# Editing a nanobody against an archaeal ParB/Sulfiredoxin domain

The target was a ParB/Sulfiredoxin domain-containing protein from unclassified Candidatus Altiarchaeales, possibly just one domain of it.

Target sequence: MVGERKMKTKKDYIPSPEHFKNLTIFREYPGAFIPKDKVPIDKIKISKKHLDFPNPVDEEEVSYIVNDFCLEGWEPIMIDKDYFLTDGQHRLEAAKRIGLKYIDVIIDNTEQFIQK

Starting nanobody: EVQLQASGGGFVQPGGSLRLSCAASGYTRIILVMGWFRQAPGKEREFVSAINVVGSGSTYYADSVKGRFTISRDNSKNTVYLQMNSLRAEDTATYYCAPSHRLGGPYYPEEYDYWGQGTQVTVSS

Computed backbone of the complex, before any changes:
Amino acid sequence: MVGERKMKTKKDYIPSPEHFKNLTIFREYPGAFIPKDKVPIDKIKISKKHLDFPNPVDEEEVSYIVNDFCLEGWEPIMIDKDYFLTDGQHRLEAAKRIGLKYIDVIIDNTEQFIQK
Amino acid sequence: EVQLQASGGGFVQPGGSLRLSCAASGYTRIILVMGWFRQAPGKEREFVSAINVVGSGSTYYADSVKGRFTISRDNSKNTVYLQMNSLRAEDTATYYCAPSHRLGGPYYPEEYDYWGQGTQVTVSS
């Protein structure tokens, strides 16, 4: 790639806006959804079921995120406690294409959560 | 106790439209996904559409319905809708909604916790 040092201005991490840390689900279900910032992207796994089913990843949507990036829409992805992706496949793919190393997540801890 | 009310089915000509709705109540776990499946006589239940009711609200569609069906929800009514346009004879089936307490894998019937009676959609030529 010509201009490899243009990547010196490449960001490793783009924080999600603060309002995504105050979602009503955190208040409605205390302990069931755990926000975690700056999670290494290479720790996030995609289950075989997700890959084997008709892929919901839309190339046009990913390209739109990458080319017309909008910080206000940069919400955390969702993963389970074992770091498998559960929501946000387009944002995860876009993050990889942009060259990010980290992404904000919400951990789905609802299997440990029993509503009485 | 748990109640799933799928409604909005009926008879329609090819090319027509229907809007299905589903409301869930009495469910004690956290609903994370609402899914629509359909079953024609003599066939297995097949995935139609699903929506994550938490997070970004991701939507999922079977290839056979993409561009024709739209899933949505109304948080104020705790209701999920399936807008079905450009209906075809092969869309004839009983349509079921179901809740899931798990994200990831919305395509699989075994991931869903309860099934109601469904609503009949008949597309006749």

Numbering runs sequentially along each chain, without an antibody scheme. All structures and binding outcomes here came from computation, and none was measured.

In the starting model, the binder's CDR1 lay against target Tyr29, Phe33, Thr110 and Phe113. CDR2 reached Phe33 and Met78 and hydrogen-bonded to Glu75, Asp87 and Arg91. CDR3 met Lys49, Phe53, Met78 and Thr86. Each variant was built from, and compared with, the best design so far, the incumbent.

## 1. Y107R

With Y107R in CDR3, predicted affinity fell sharply. Binder Tyr107 had rested against target Phe53, whereas the arginine variant could not be placed on the target with confidence. A long, charged side chain may suit that aromatic patch poorly, but there were no reliable contacts to confirm this.

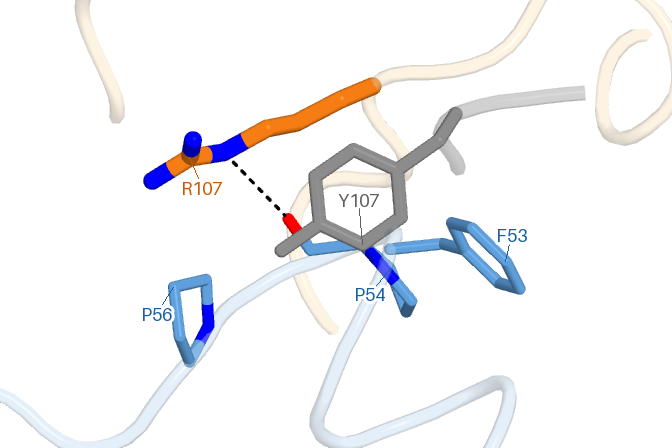
Y107R near target Phe53 and Pro54, with the old side chain gray, the new one orange and target residues blue. The close-ups each come from a single predicted structure, whose polar contacts are dashed; the text counts only contacts that most of the models share.

## 2. Y108R

Y108R, also in CDR3, was predicted to bind worse. The tyrosine had lain against target Lys49 and Phe53, while arginine only grazed Pro54. The nanobody changed position, and its Phe47 and Tyr107 both left Phe53, suggesting that the ring had helped seat this side of the binder.

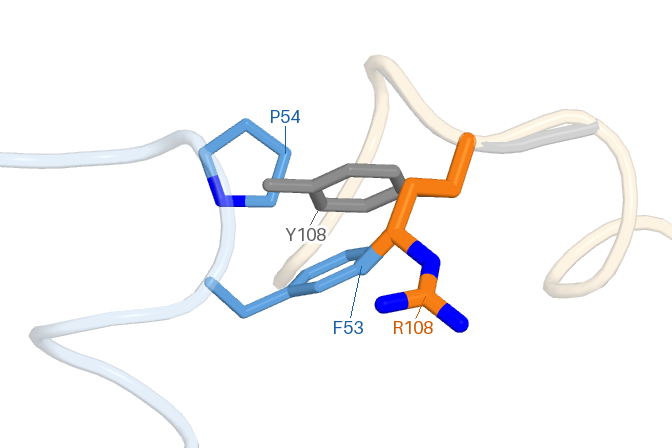
Y108R near target Phe53 and Pro54, with the old binder laid onto the new pose.

## 3. L103M and G105N

Together, the CDR3 edits L103M and G105N scored above the start and became the incumbent. Met103 kept leucine's contacts with target Met78 and Thr86 and added Asp87. Where glycine had made no steady contact, Asn105 leaned on target Lys49 and hydrogen-bonded to its backbone. Framework Phe47 lost target Phe53. Either edit, or both, could account for the gain.

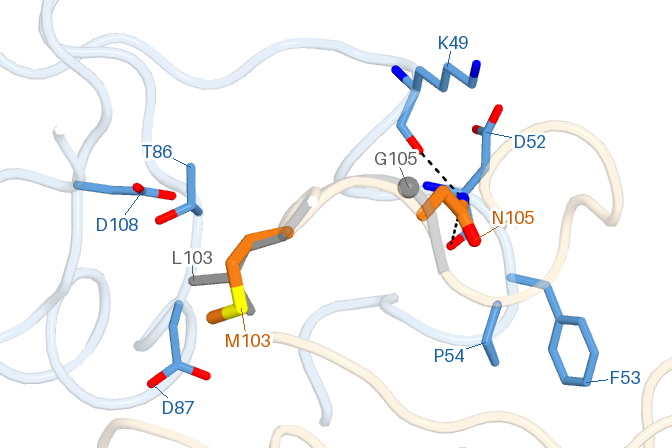
L103M and G105N with target Lys49, Phe53, Thr86 and Asp87.

## 4. R29H and Y107V

The calculation disfavored R29H in CDR1 combined with Y107V in CDR3. Arg29 had hydrogen-bonded to the backbone of target Glu111, and the shorter histidine lay against Ile114 instead. Val107 kept target Pro54 but lost Phe53. The salt bridge from the binder's own Glu111 to target Lys49 also disappeared. The cost could not be assigned to one edit.

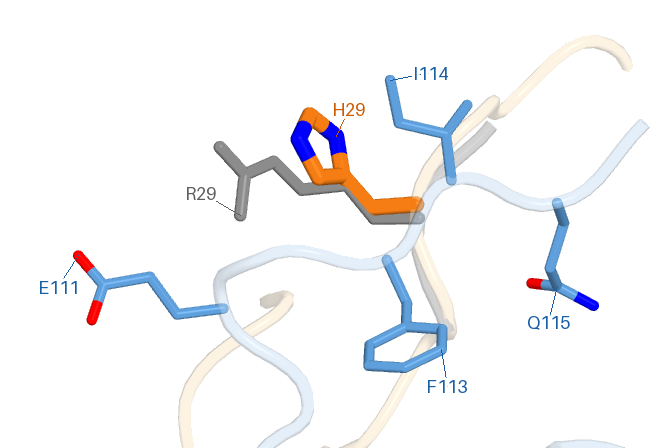
R29H beside target Glu111, Phe113, Ile114 and Gln115.

## 5. Y108R on the new incumbent

On this background, Y108R was expected to be a much weaker binder. Arginine formed a salt bridge with target Asp52, and binder Asn105 gained contact with Pro54. However, target Lys49 lost both the tyrosine ring and its salt bridge to binder Glu111. A positive charge beside that lysine probably cost more than the new pairing returned.

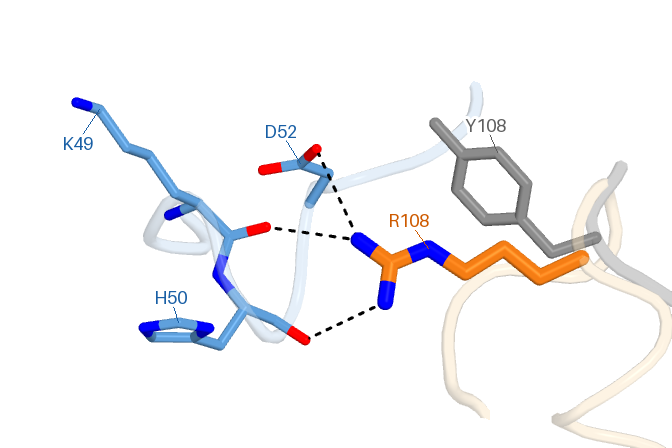
Y108R among target Lys49, His50 and Asp52.

## 6. Y107G

Predicted affinity rose with Y107G, which joined the incumbent. Glycine gave up most of the tyrosine's contact with target Phe53 and Pro54, but framework Phe47 regained Phe53, and binder Gly104 and Asn105 formed hydrogen bonds with target His50. Binder Val54 lost target Met78, and Met103 lost Asp87. Glycine may have let CDR3 settle in a way that tyrosine, arginine and valine did not.

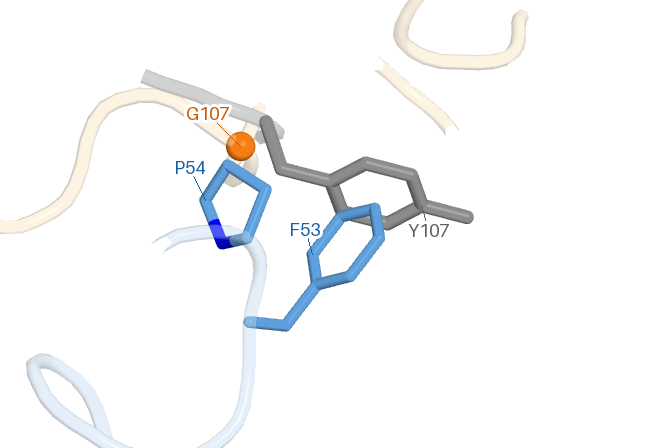
Y107G next to target Phe53 and Pro54.

## 7. T28S

T28S in CDR1 left predicted affinity about level and was not kept. Serine lost threonine's contact with target Ile114 but preserved the backbone-to-backbone hydrogen bond with Gln115. Elsewhere, binder Tyr108 slipped off target Phe53. Threonine's methyl group seemed dispensable.

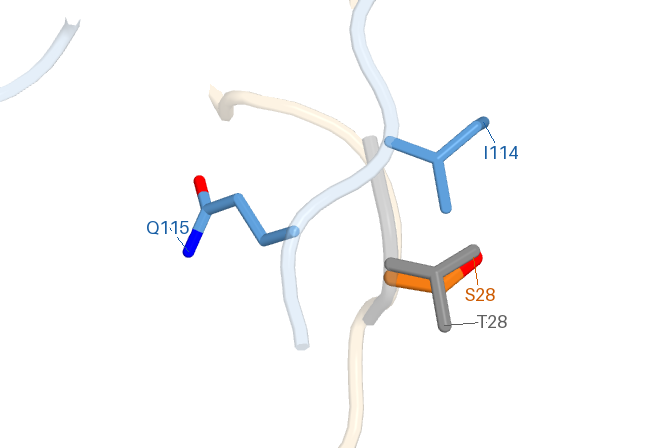
T28S beside target Ile114 and Gln115.

## 8. T28D and I30T

The CDR1 pair T28D and I30T scored far below the incumbent. Thr28 had engaged target Ile114 and Gln115, and Ile30 had nestled against Tyr29, Thr110 and Gln115. Neither replacement held a steady contact. Binder Leu32 traded target Phe33 for Thr110, and binder Arg102 gained a salt bridge with target Glu111. Making the loop more polar probably loosened it from a largely hydrophobic surface.

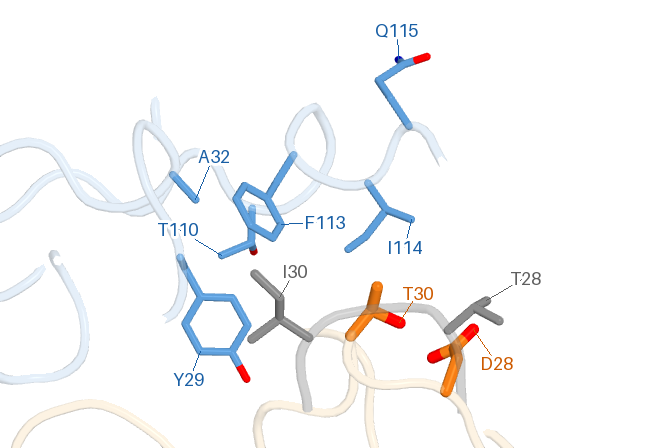
T28D and I30T with target Tyr29, Thr110, Ile114 and Gln115.

## 9. L32V

Shortening a CDR1 side chain with L32V lowered predicted affinity. Leucine had pressed against target Phe33, whereas valine only brushed Phe33 and Thr110. Both are hydrophobic, so the likely problem was reach.

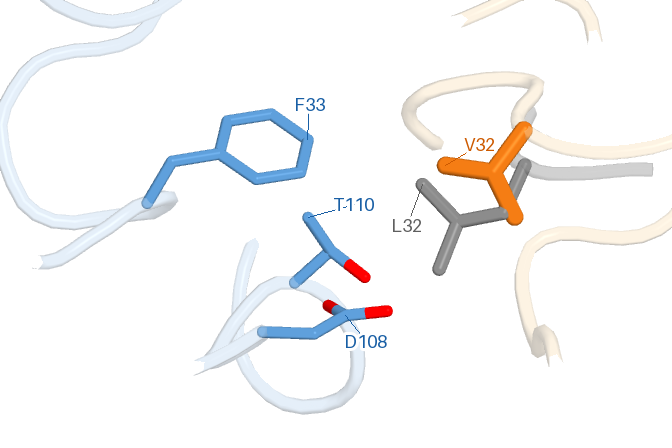
L32V facing target Phe33, Asp108 and Thr110.

## 10. I30T

On its own, I30T was predicted to bind worse. Threonine kept target Tyr29 but lost Thr110 and Gln115. Binder Val54 also left target Phe33, although Met103 regained Asp87. Isoleucine's larger nonpolar surface apparently filled this spot better. The drop was smaller than in variant 8, suggesting that T28D had added harm there.

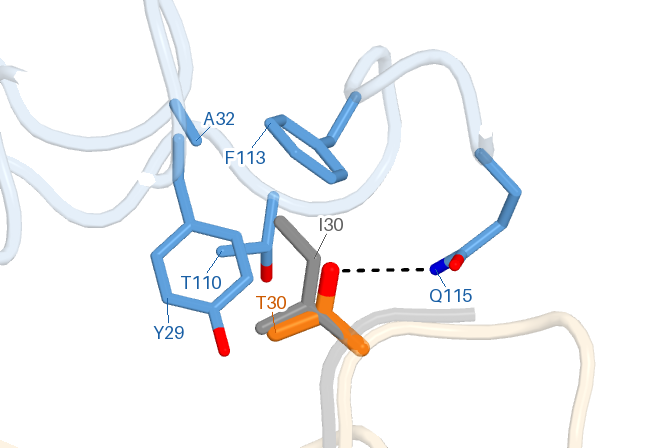
I30T among target Tyr29, Thr110, Phe113 and Gln115.

## 11. P106I

P106I in CDR3 was disfavored by the calculation. Isoleucine still touched target Pro54, as proline had, but binder Gly104 lost its backbone hydrogen bond to target His50, and binder Glu111 its salt bridge to Lys49. Proline's rigid ring may have held the loop in shape for those neighbors.

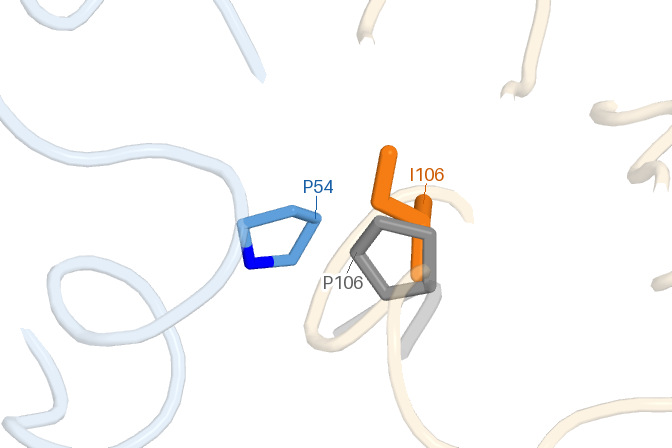
P106I against target Pro54.

## 12. S56N

The CDR2 edit S56N scored about the same as the incumbent, which stayed in place. Asparagine retained serine's hydrogen bond to target Asp87 and added contact with Glu75. Either small hydrogen-bond donor appeared adequate beside this acidic residue.

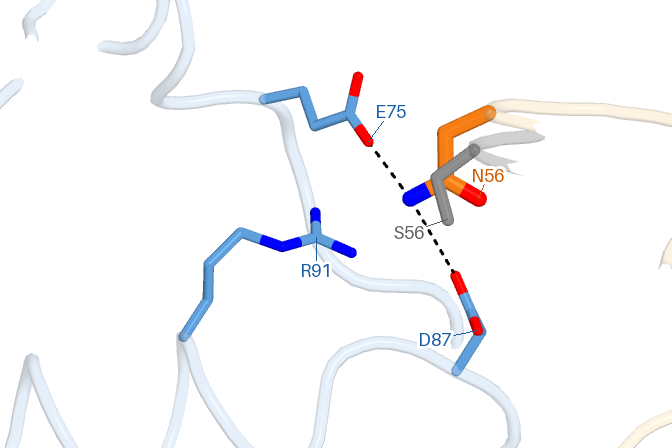
S56N near target Glu75, Asp87 and Arg91.

## 13. L32M

Predicted affinity held steady with L32M, and leucine was retained. Methionine kept the contact with target Phe33 and extended to Thr110. Taken with the valine result, this suggested that position 32 had to reach Phe33, with little reward for going farther.

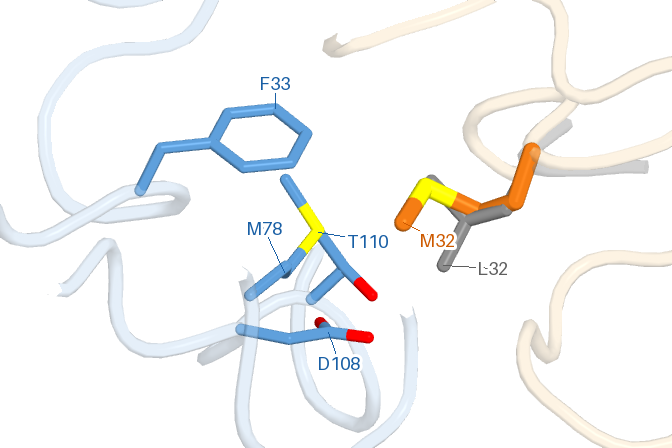
L32M with target Phe33, Met78 and Thr110.

## 14. G104D

G104D in CDR3 was expected to be a stronger binder and became the incumbent. Aspartate kept the backbone hydrogen bond to target His50 and formed a salt bridge with Lys49, which binder Glu110 gave up. Binder Asn105 switched from the backbone of target His50 to those of Lys49 and Asp52. Binder Met103 regained target Asp87, while Tyr108 lost Phe53. Both the charge pairing and the rearranged hydrogen bonds may have helped.

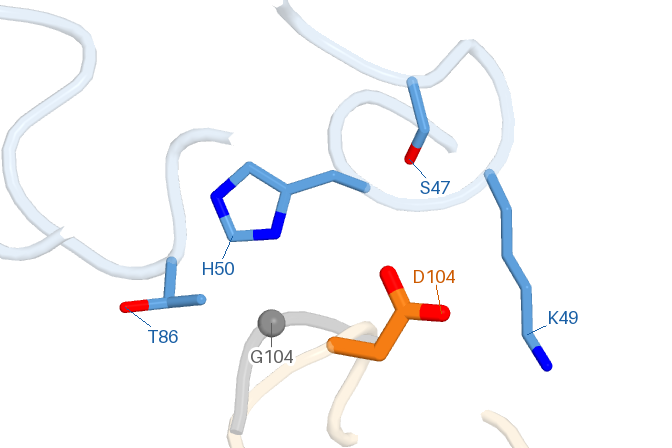
G104D near target Ser47, Lys49 and His50.

## 15. N105G

Restoring glycine with N105G made predicted affinity fall steeply. Asparagine's hydrogen bonds to the backbone of target Lys49 and Asp52 vanished, leaving only glancing contact with Lys49 and Phe53. Binder Asp104 also lost its bond to target His50, and a gained bond from binder Ser56 to Arg91 did not compensate. This isolated Asn105 as a major contributor on this background, probably because its amide anchored CDR3 to the target loop.

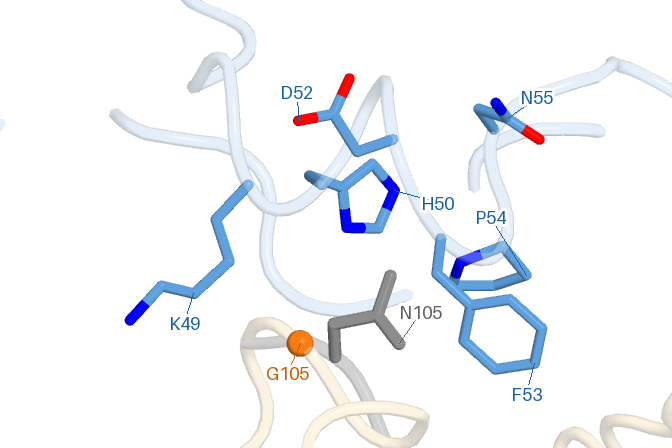
N105G along target Lys49, His50, Asp52 and Phe53.

## 16. S58Y

The calculation favored S58Y in CDR2, and it was carried forward. Serine had hydrogen-bonded to target Asp87. Tyrosine instead lay against Glu61 and His90 and hydrogen-bonded to Glu61, while binder Val54 exchanged target Ile25 for Met78. The long ring and its hydroxyl probably helped by engaging helical surface beyond serine's reach, while binder Asn52 and Ser56 still served Asp87.

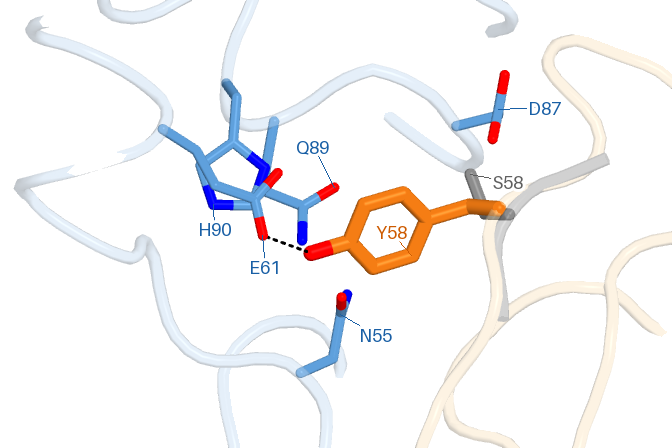
S58Y with target Glu61, Asp87 and His90.

## 17. T28I

T28I in CDR1 made no real difference to predicted affinity and was set aside. Isoleucine kept the backbone bond to target Gln115 and added contact with Ile114, and binder Arg29 gained a backbone bond to Gln115. As with serine, the result suggested that the main chain mattered more here than contact with Ile114.

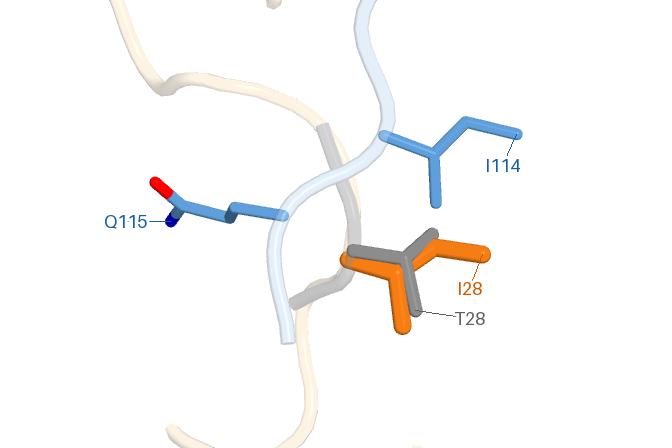
T28I beside target Ile114 and Gln115.

## 18. D104G

The reversion D104G scored below the incumbent, so aspartate stayed. Both residues made the backbone hydrogen bond to target His50, and on this background Asp104 had no steady salt bridge to lose. With glycine, binder Glu110 paired with target Lys49, and binder Asn105 abandoned the backbone of Lys49, Asp52 and Phe53 for that of His50. Mirroring variant 14, this suggested that aspartate helped largely by positioning Asn105.

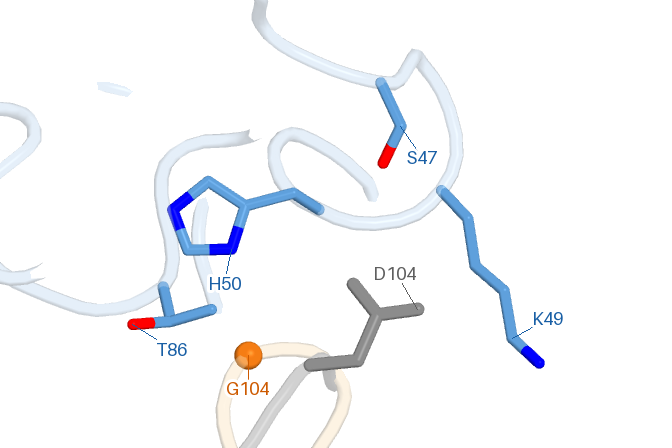
D104G near target Ser47, Lys49 and His50.

## The best design and what the target wants

Variant 16 was the best overall, carrying S58Y, L103M, G104D, G105N and Y107G. It was predicted to bind far better than the start, with a confidently modelled interface.

Final sequence: EVQLQASGGGFVQPGGSLRLSCAASGYTRIILVMGWFRQAPGKEREFVSAINVVGSGYTYYADSVKGRFTISRDNSKNTVYLQMNSLRAEDTATYYCAPSHRMDNPGYPEEYDYWGQGTQVTVSS

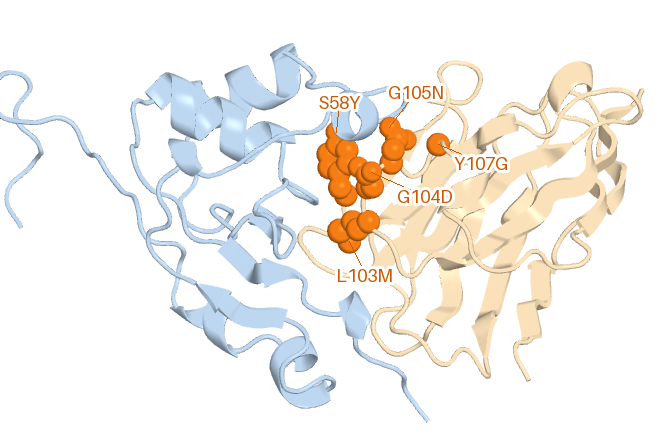
The whole final complex, with the target pale blue, the binder pale orange and the side chains that differ from the start as orange spheres.

The predictions favored a CDR3 fitted closely to the target stretch from Lys49 to Pro54. That meant Asn105 bonding to the target's backbone, Asp104 supporting it, Pro106 shaping the loop and glycine at 107. Binder Tyr108 and Glu111 met target Lys49, and framework Phe47 covered Phe53 and Pro54. Met103 lay against target Met78 and Thr86, though its own benefit was never isolated.

In CDR2, they favored tyrosine at 58, reaching target Glu61 and His90, and accepted serine or asparagine at 56 beside Asp87. In CDR1, they favored hydrophobic side chains with enough reach: isoleucine at 30 against target Tyr29 and Thr110, and leucine or methionine at 32 against Phe33. Position 28 bonded through its backbone and tolerated serine, threonine or isoleucine.

The calculations argued against arginine at 107 or 108, glycine at 104 or 105, isoleucine at 106, shorter side chains at 30 and 32, and probably aspartate at 28. A new salt bridge alone was a poor guide, since an edit's predicted effect often tracked what happened to its neighbors' contacts.